# Antibody Fv variants against a Pedobacter DUF1292 protein

Target, the DUF1292 domain-containing protein from Pedobacter: MADLKTEFSVEFEGETIPVIITEVENDDDSIFIVDIPGQENFEIFLSEDDMWVTNDEVTADEDLIFLIGDKFESLQP

Starting Fv, numbered sequentially along each chain: VH: QVQLVQSGAEVKKPGASVKVSCKAFGYTFTDYAIHWVRQAPGQGLEWVGWILIFSGRANYAQKFQGRVTMTRDTSISTAYMELSRLRSDDTAVYYCARFDFYYRKTDIWGQGTMVTVSS VL: DIQMTQSPSSVSASVGDRVTIACRASESIRNALNWYQQRPGKAPQLLIYAADNLQSGVPSRFSGSGSGTDFTLTINSLQPEDFATYYCQQIKHYPRTFGGGTKLEIK

The predicted pose of the binder on its target:
């Protein structure tokens, strides 16, 4: 039944940015898909350096991606 | 009122480690990041790294990767920077500074901690 | 790493002068550029953030401009307390590199 959605906002560069993260399970892993205005959806994950990153080509700032992942974690049970 | 207060000066021998503390007052510590910046005598500013206080995740300049560890203790509103395998060119004043993501600015600085590495 | 080049490395000026300090990034950083003042023996203090926003409590004689790769800090009507070293810092990418600094000395 499916994908778990988490909705929140982040404060970044003087703006409030609405974020939707869809968690999609894939065998042993979860895939986290980020939806923010003005950007095609993209995947984020924790790198081997324990930082939230994306391998997708995005215009989103690296700091914004960190902040999104960090806020998302704070909202998990 | 809002301030960062750092631990006192340290004198170390080459090969040793140093751990500098940075205590936050007057604001919600977990809402911000802490940058660490150093300045060798008579030299400019050099970014060492930063730590996101809520998660504890840190990012380091490559020059320090493998020798620096940034941590925090949210129960006492204190950030730490530990630098290991010290050498004489690590002699510097080490600053902590608060980073505000909303404005993307470093607005509050600690007073600095002199670390002297000499044989 | 993004290289930040400040010019000049030092400048001599008199009280009342207008001083301009330049900072150039090796690649575009949009407006992710902060300016700091450091007086001898003191911690740096934020002057300008996001290229052109004046930090609270900073005198209006300070201003910043620029975007992309070329940025300028301007001090209008120089005061005795403005004799210090000035640094730019990019915050677009990691590591968050500083310029080499500009020392402003009294003539």
């Amino acid at each position: 039944m499916a994908d778990l959605k988490t909705e929140f906002s982040v404060e970044f560069e003087g703006e409030t940015i609405p974020v939707i993260i869809t968690e999609v399970e894939n065998d042993d892993d979860s895939i986290f898909i980020v939806d923010i205005p003005g950007q095609e959806n993209f995947e984020i994950f924790l790198s081997e350096d324990d930082m939230w990153v994306t391998n997708d080509e995005v215009t989103a700032d690296e700091d914004l991606i960190f902040l999104i992942g960090d806020k998302f974690e704070s909202l998990q049970p | 009122q809002v301030q960062l207060v750092q631990s006192g000066a340290e004198v170390k021998k080459p090969g040793a480690s140093v751990k500098v503390s940075c205590k936050a007052f007057g604001y919600t510590f977990t809402d911000y990041a802490i940058h660490w910046v150093r300045q060798a005598p008579g030299q400019g500013l050099e970014w060492v790294g930063w730590i996101l206080i809520f998660s504890g995740r840190a990012n380091y300049a490559q020059k320090f990767q493998g020798r620096v560890t940034m941590t925090r203790d949210t129960s006492i509103s204190t950030a730490y920077m530990e630098l290991s395998r010290l050498r004489s060119d690590d002699t510097a004043v080490y600053y902590c500074a608060r980073f505000d993501f909303y404005y993307r600015k470093t607005d509050i600085w600690g007073q600095g901690t002199m670390v002297t590495v000499s044989s | 790493d993004i290289q930040m080049t400040q010019s000049p490395s030092s400048v001599s000026a008199s009280v009342g002068d207008r001083v301009t300090i330049a900072c150039r990034a090796s690649e575009s950083i949009r407006n992710a550029l902060n300016w700091y003042q450091q007086r001898p023996g003191k911690a740096p203090q934020l002057l300008i953030y996001a290229a052109d926003n004046l930090q609270s409590g900073v005198p209006s004689r300070f201003s910043g401009s620029g975007s992309g790769t070329d940025f300028t800090l301007t001090i209008n009507s120089l005061q005795p307390e403005d004799f210090a070293t000035y640094y730019c810092q990019q915050i677009k990418h990691y590591p968050r590199t500083f310029g080499g600094g500009t020392k402003l000395e009294i003539k």

All structures and binding effects were computed, and none was tested by experiment.

## Step 1: VH N59Y/F101L/Y102H

VH Asn59 lay against target Met51, VH Phe101 against target Asp63 and Leu67, and VH Tyr102 along target Glu11, Glu13 and Gly14. The triple replacement was predicted to be tolerated, but brought no gain, so the start remained the incumbent. VH Tyr59 and Leu101 kept the same partners, while VH His102 lost target Gly14 but retained a backbone hydrogen bond with Glu13. These positions appeared to accept some variation.

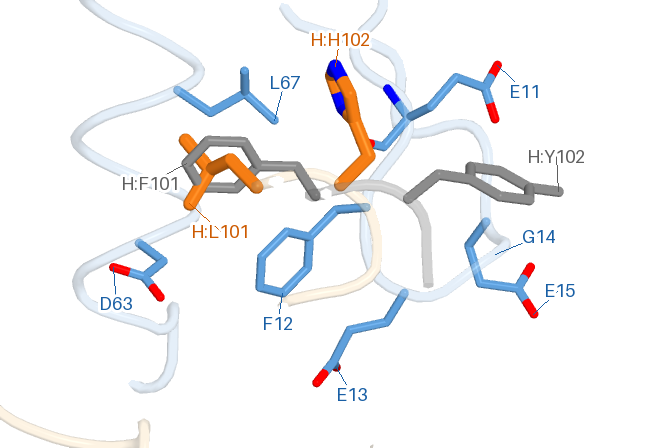
VH Y102H/F101L near target Glu11, Glu13, Asp63 and Leu67, with old side chains gray, new ones orange and target residues blue. Here and below, any dashes link polar atoms that lie close in one sampled model; the description keeps to bonds found in a majority of the models.

## Step 2: VH R104K and VL R30N/Y94R

VH Arg104 formed salt bridges with target Glu13, Asp61 and Asp63, VL Arg30 paired with target Asp61, and VL Tyr94 contacted target Glu62 and Asp63. The variant ranked level with the incumbent and was not adopted. VH Lys104 preserved the bridges, VL Asn30 made no lasting contact, and VL Arg94 paired with target Glu62 and Asp63. Keeping positive charge beside these carboxylates probably sustained the interface.

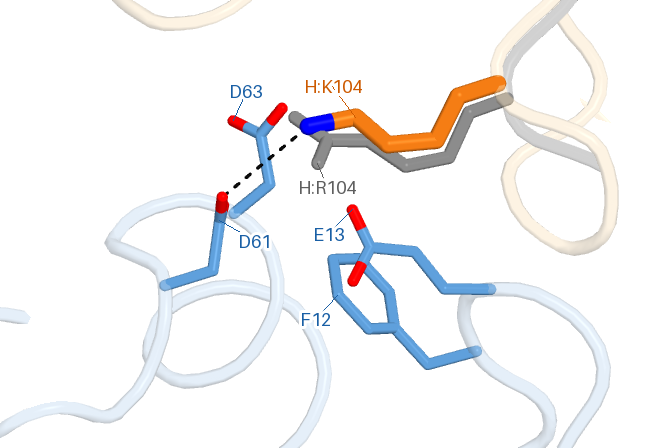
VH R104K with target Phe12, Glu13, Asp61 and Asp63.

## Step 3: VH R104N

Asparagine replaced VH Arg104, which touched target Phe12 as well as the acidic cluster. The predicted effect was strongly negative. No reliable binding arrangement emerged, plausibly because a short, neutral amide could not offset the clustered negative charges.

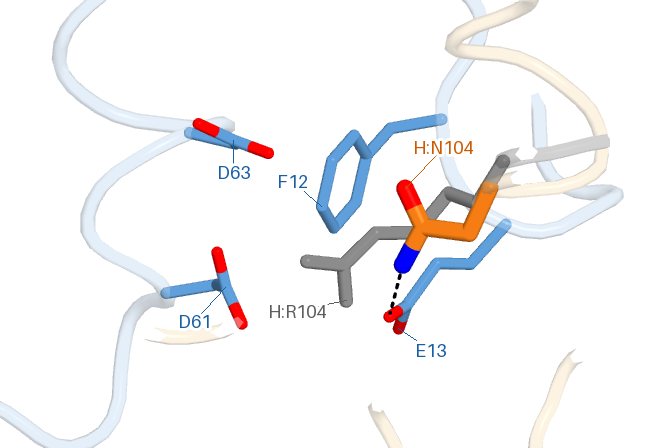
VH R104N beside target Phe12, Glu13, Asp61 and Asp63.

## Step 4: VH F101Y/R104P and VL K92Q

This step altered VH Phe101, next to target Asp63 and Leu67, along with VH Arg104 and VL Lys92, both paired with target Asp61. The combination ranked far worse, and the complex could not be modeled with confidence. Losing VH Arg104 may have sufficed, although proline could also have distorted the loop and the replacements were not separated.

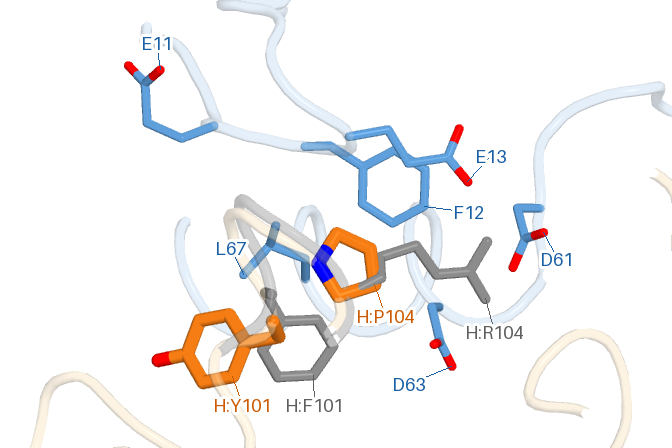
VH R104P/F101Y superimposed on the incumbent's pose, near target Glu13, Asp61, Asp63 and Leu67.

## Step 5: VH F54Y

A hydroxyl was added to VH Phe54, a CDR-H2 residue resting on target Ser74. The variant was predicted to bind more tightly and became the incumbent. Tyrosine kept that contact, and backbone hydrogen bonds appeared between VH Ser55 and target Asp70 and between VH Phe101 and target Glu13. The hydroxyl had no evident partner, so its benefit may have been indirect.

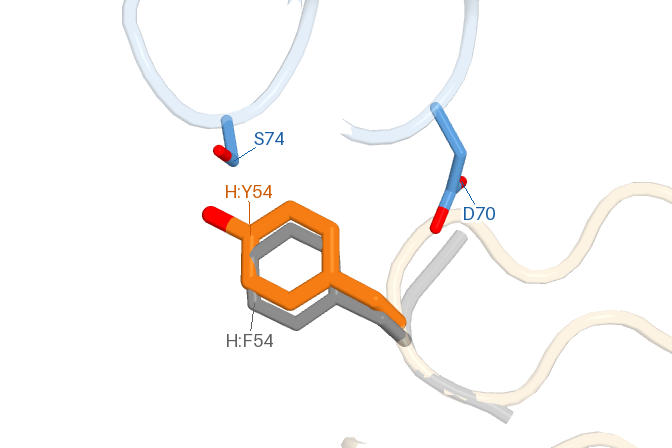
VH F54Y with target Asp70 and Ser74.

## Step 6: VH R57F

Phenylalanine replaced VH Arg57, which lay against target Leu46 and formed salt bridges with Asp50 and Glu73. This was computed to be highly unfavorable. The ring met target Asp50, Met51 and Phe66, but the bridges vanished and VH Tyr54 left target Ser74. Nonpolar packing apparently could not substitute for charge pairing here.

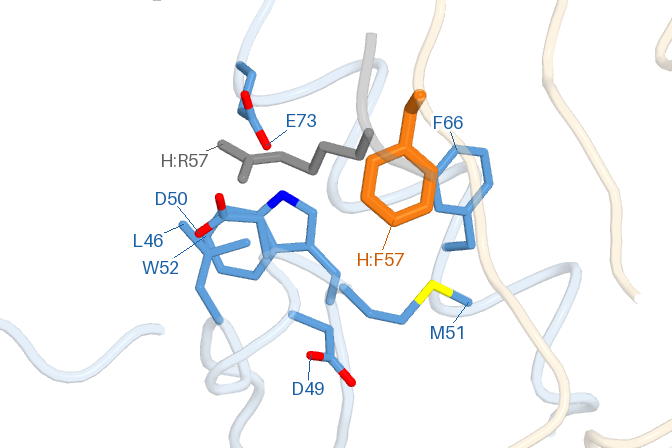
VH R57F among target Leu46, Asp50, Met51, Phe66 and Glu73.

## Step 7: VH A58T

VH Ala58, which only grazed target Asp49 and Met51, became threonine. The variant ranked worse. Threonine remained peripheral, but neighboring contacts shifted: VH Trp50 lost target Met51, VH Tyr54 lost target Ser74, and VH Ser55 lost its backbone bond to target Asp70. The branched side chain may have displaced CDR-H2, at a cost that new contacts with target Phe66 did not repay.

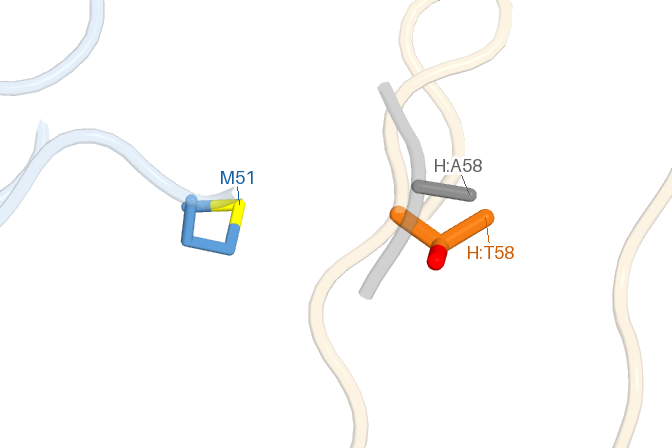
VH A58T next to target Met51.

## Step 8: VH Y102S

Serine replaced VH Tyr102, which touched target Glu11 and Gly14 and paired its backbone with those of Glu13 and Gly14. The predicted effect was neutral, and the incumbent kept tyrosine. Serine preserved that pairing and the Glu11 contact, suggesting that the main chain mattered more than the ring.

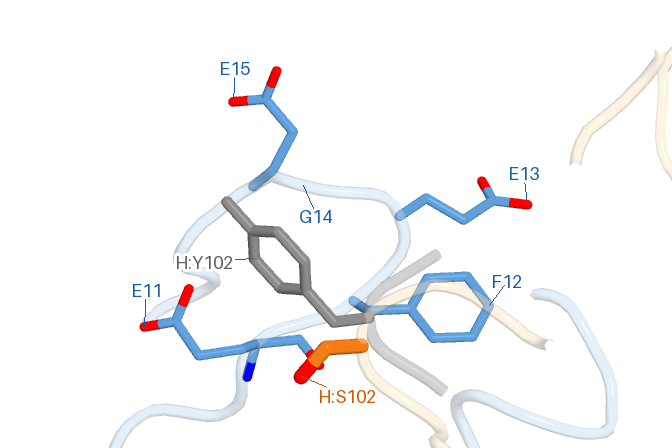
VH Y102S alongside target Glu11 through Glu15.

## Step 9: VH R57K

VH Arg57, bridging target Asp50 and Glu73, was exchanged for lysine. This variant was predicted to bind more weakly. Lysine still paired with target Glu73 and bonded to the Asp50 backbone, but lost the Asp50 salt bridge and Leu46 contact. Charge probably explained its advantage over phenylalanine, while arginine's broader guanidinium group seemed to span the site better.

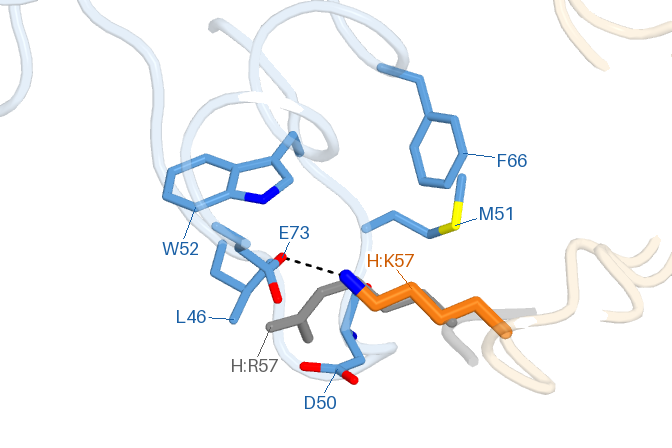
VH R57K with target Leu46, Asp50, Phe66 and Glu73.

## Step 10: VH S55Y

Tyrosine took the place of VH Ser55, whose side chain and backbone both hydrogen-bonded to target Asp70. The replacement was predicted to be severely damaging. Modeling gave no dependable complex, possibly because the ring could not fit where the loop closely approached the target helix.

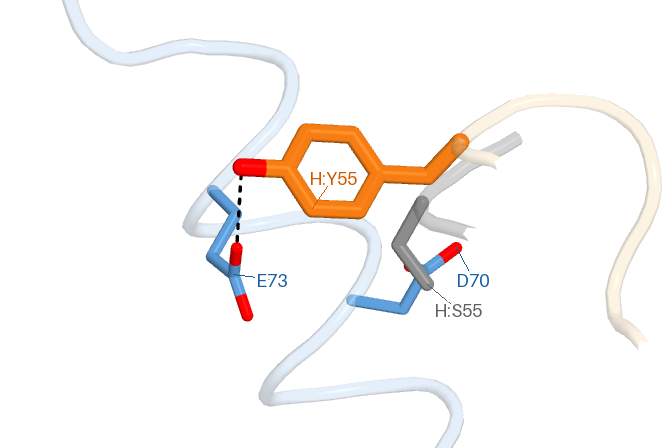
VH S55Y beside target Asp70 and Glu73.

## Step 11: VH R104L

Leucine was substituted for VH Arg104 amid target Glu13, Asp61 and Asp63. It ranked far worse than the incumbent, and its placement on the target was uncertain. Together with the lysine and asparagine variants, this suggested a need for positive charge that hydrophobic bulk could not meet.

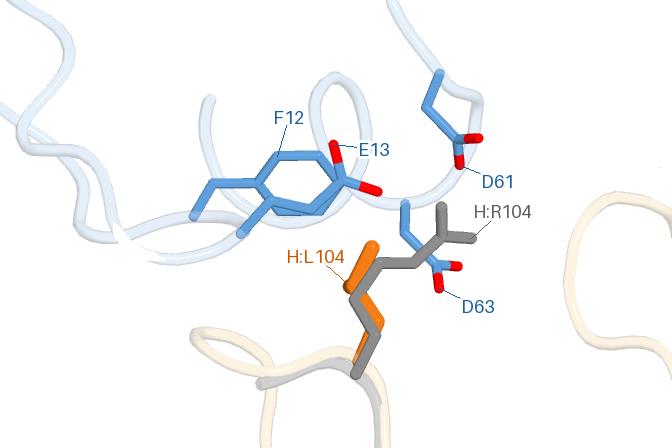
VH R104L overlaid on the incumbent's pose, with target Phe12, Glu13, Asp61 and Asp63.

## Step 12: VH L52K/R57K and VL R96Y

Before replacement, VH Leu52 touched target Asp70, VH Arg57 bridged target Asp50 and Glu73, and VL Arg96 paired with target Asp63. The set was computed to be very unfavorable, and no trustworthy contacts could be assigned. VH R57K alone had cost less, implying that one or both of the other replacements added to the penalty.

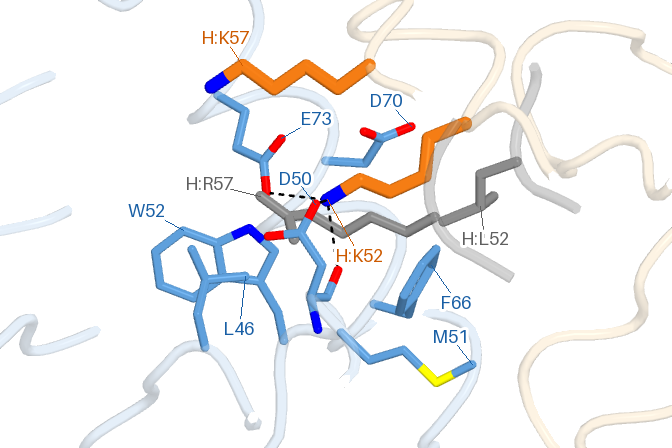
VH L52K/R57K near target Asp50, Phe66, Asp70 and Glu73.

## Step 13: VH Y54E/A58T and VL Y94F

VH Tyr54 rested on target Ser74, VH Ala58 sat at the interface edge, and VL Tyr94 touched target Phe66 and hydrogen-bonded to Asp63. Replacing them had a negative predicted effect. VH Glu54 found no stable partner, and VL Phe94, lacking the bonding hydroxyl, shifted to target Met51. Because VH A58T had ranked worse alone, the cost of the other replacements remained unclear.

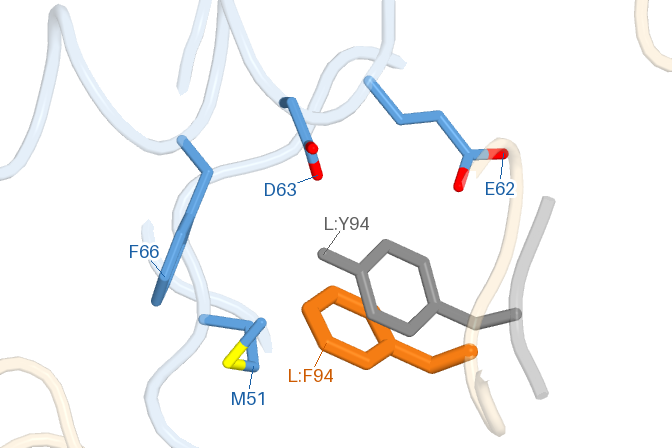
VL Y94F with target Met51, Glu62, Asp63 and Phe66.

## Step 14: VH Y54G and VL R30D/R96S

In the incumbent, VH Tyr54 contacted target Ser74, while VL Arg30 and Arg96 paired with target Glu13 and Asp63, respectively. The replacements were predicted to be advantageous together, and all were carried forward. VH Gly54 made a backbone hydrogen bond to target Asp70, and VH Ser55 settled against target Asp70 and Glu73. Neither new VL residue held a lasting target contact. Glycine may have let CDR-H2 sit closer, but no replacement was isolated, and the contacts did not explain why the lost bridges were affordable.

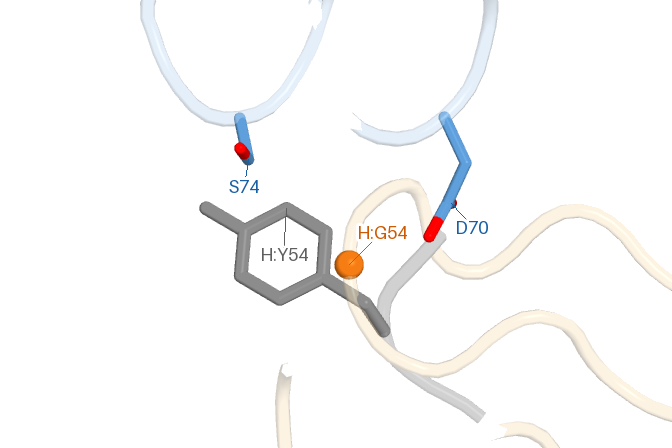
VH Y54G beside target Asp70 and Ser74.

## Step 15: VH F99Y

Tyrosine replaced VH Phe99, a CDR-H3 residue in only marginal contact with target Asp63. The variant ranked better and became the incumbent. VH Tyr99 pressed against Asp63 and hydrogen-bonded to it, probably supplying a donor to a carboxylate that had lost VL Arg96 as a partner.

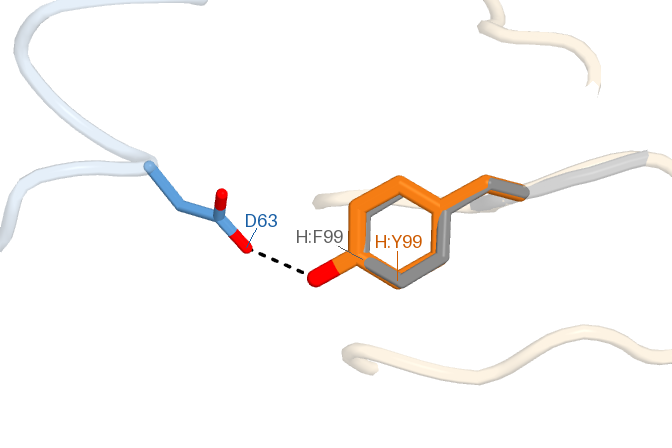
VH F99Y with target Asp63.

## Final design and target preferences

The best design carried VH F54G/F99Y and VL R30D/R96S. It ranked far better than the start, and its interface was modeled with confidence.

Final sequence: VH: QVQLVQSGAEVKKPGASVKVSCKAFGYTFTDYAIHWVRQAPGQGLEWVGWILIGSGRANYAQKFQGRVTMTRDTSISTAYMELSRLRSDDTAVYYCARYDFYYRKTDIWGQGTMVTVSS VL: DIQMTQSPSSVSASVGDRVTIACRASESIDNALNWYQQRPGKAPQLLIYAADNLQSGVPSRFSGSGSGTDFTLTINSLQPEDFATYYCQQIKHYPSTFGGGTKLEIK

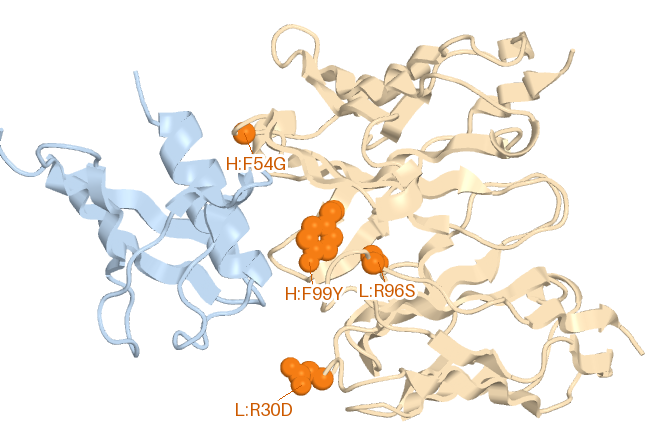
The final complex, with the target pale blue, the Fv pale orange and side chains that differ from the start as orange spheres.

The predictions favored precisely placed positive charges against this acidic target. VH position 104 needed a long cation for target Glu13, Asp61 and Asp63, either arginine or, as tested in combination, lysine. VH position 57 preferred arginine beside target Asp50 and Glu73. Not every salt bridge was needed, as the best design lacked those of VL Arg30 and Arg96.

The models also favored hydrogen-bond donors of suitable size: a small serine at VH 55 for target Asp70, and tyrosine at VH 99 for target Asp63. VH Trp50, Leu52 and Phe101, with VL Tyr94, covered the nonpolar surface of target Phe12, Met51, Phe66 and Leu67, although none was varied alone. VH 102 appeared to act mainly through its backbone.

The predictions argued against neutral residues at VH 57 or 104, a bulky ring at VH 55 and threonine at VH 58.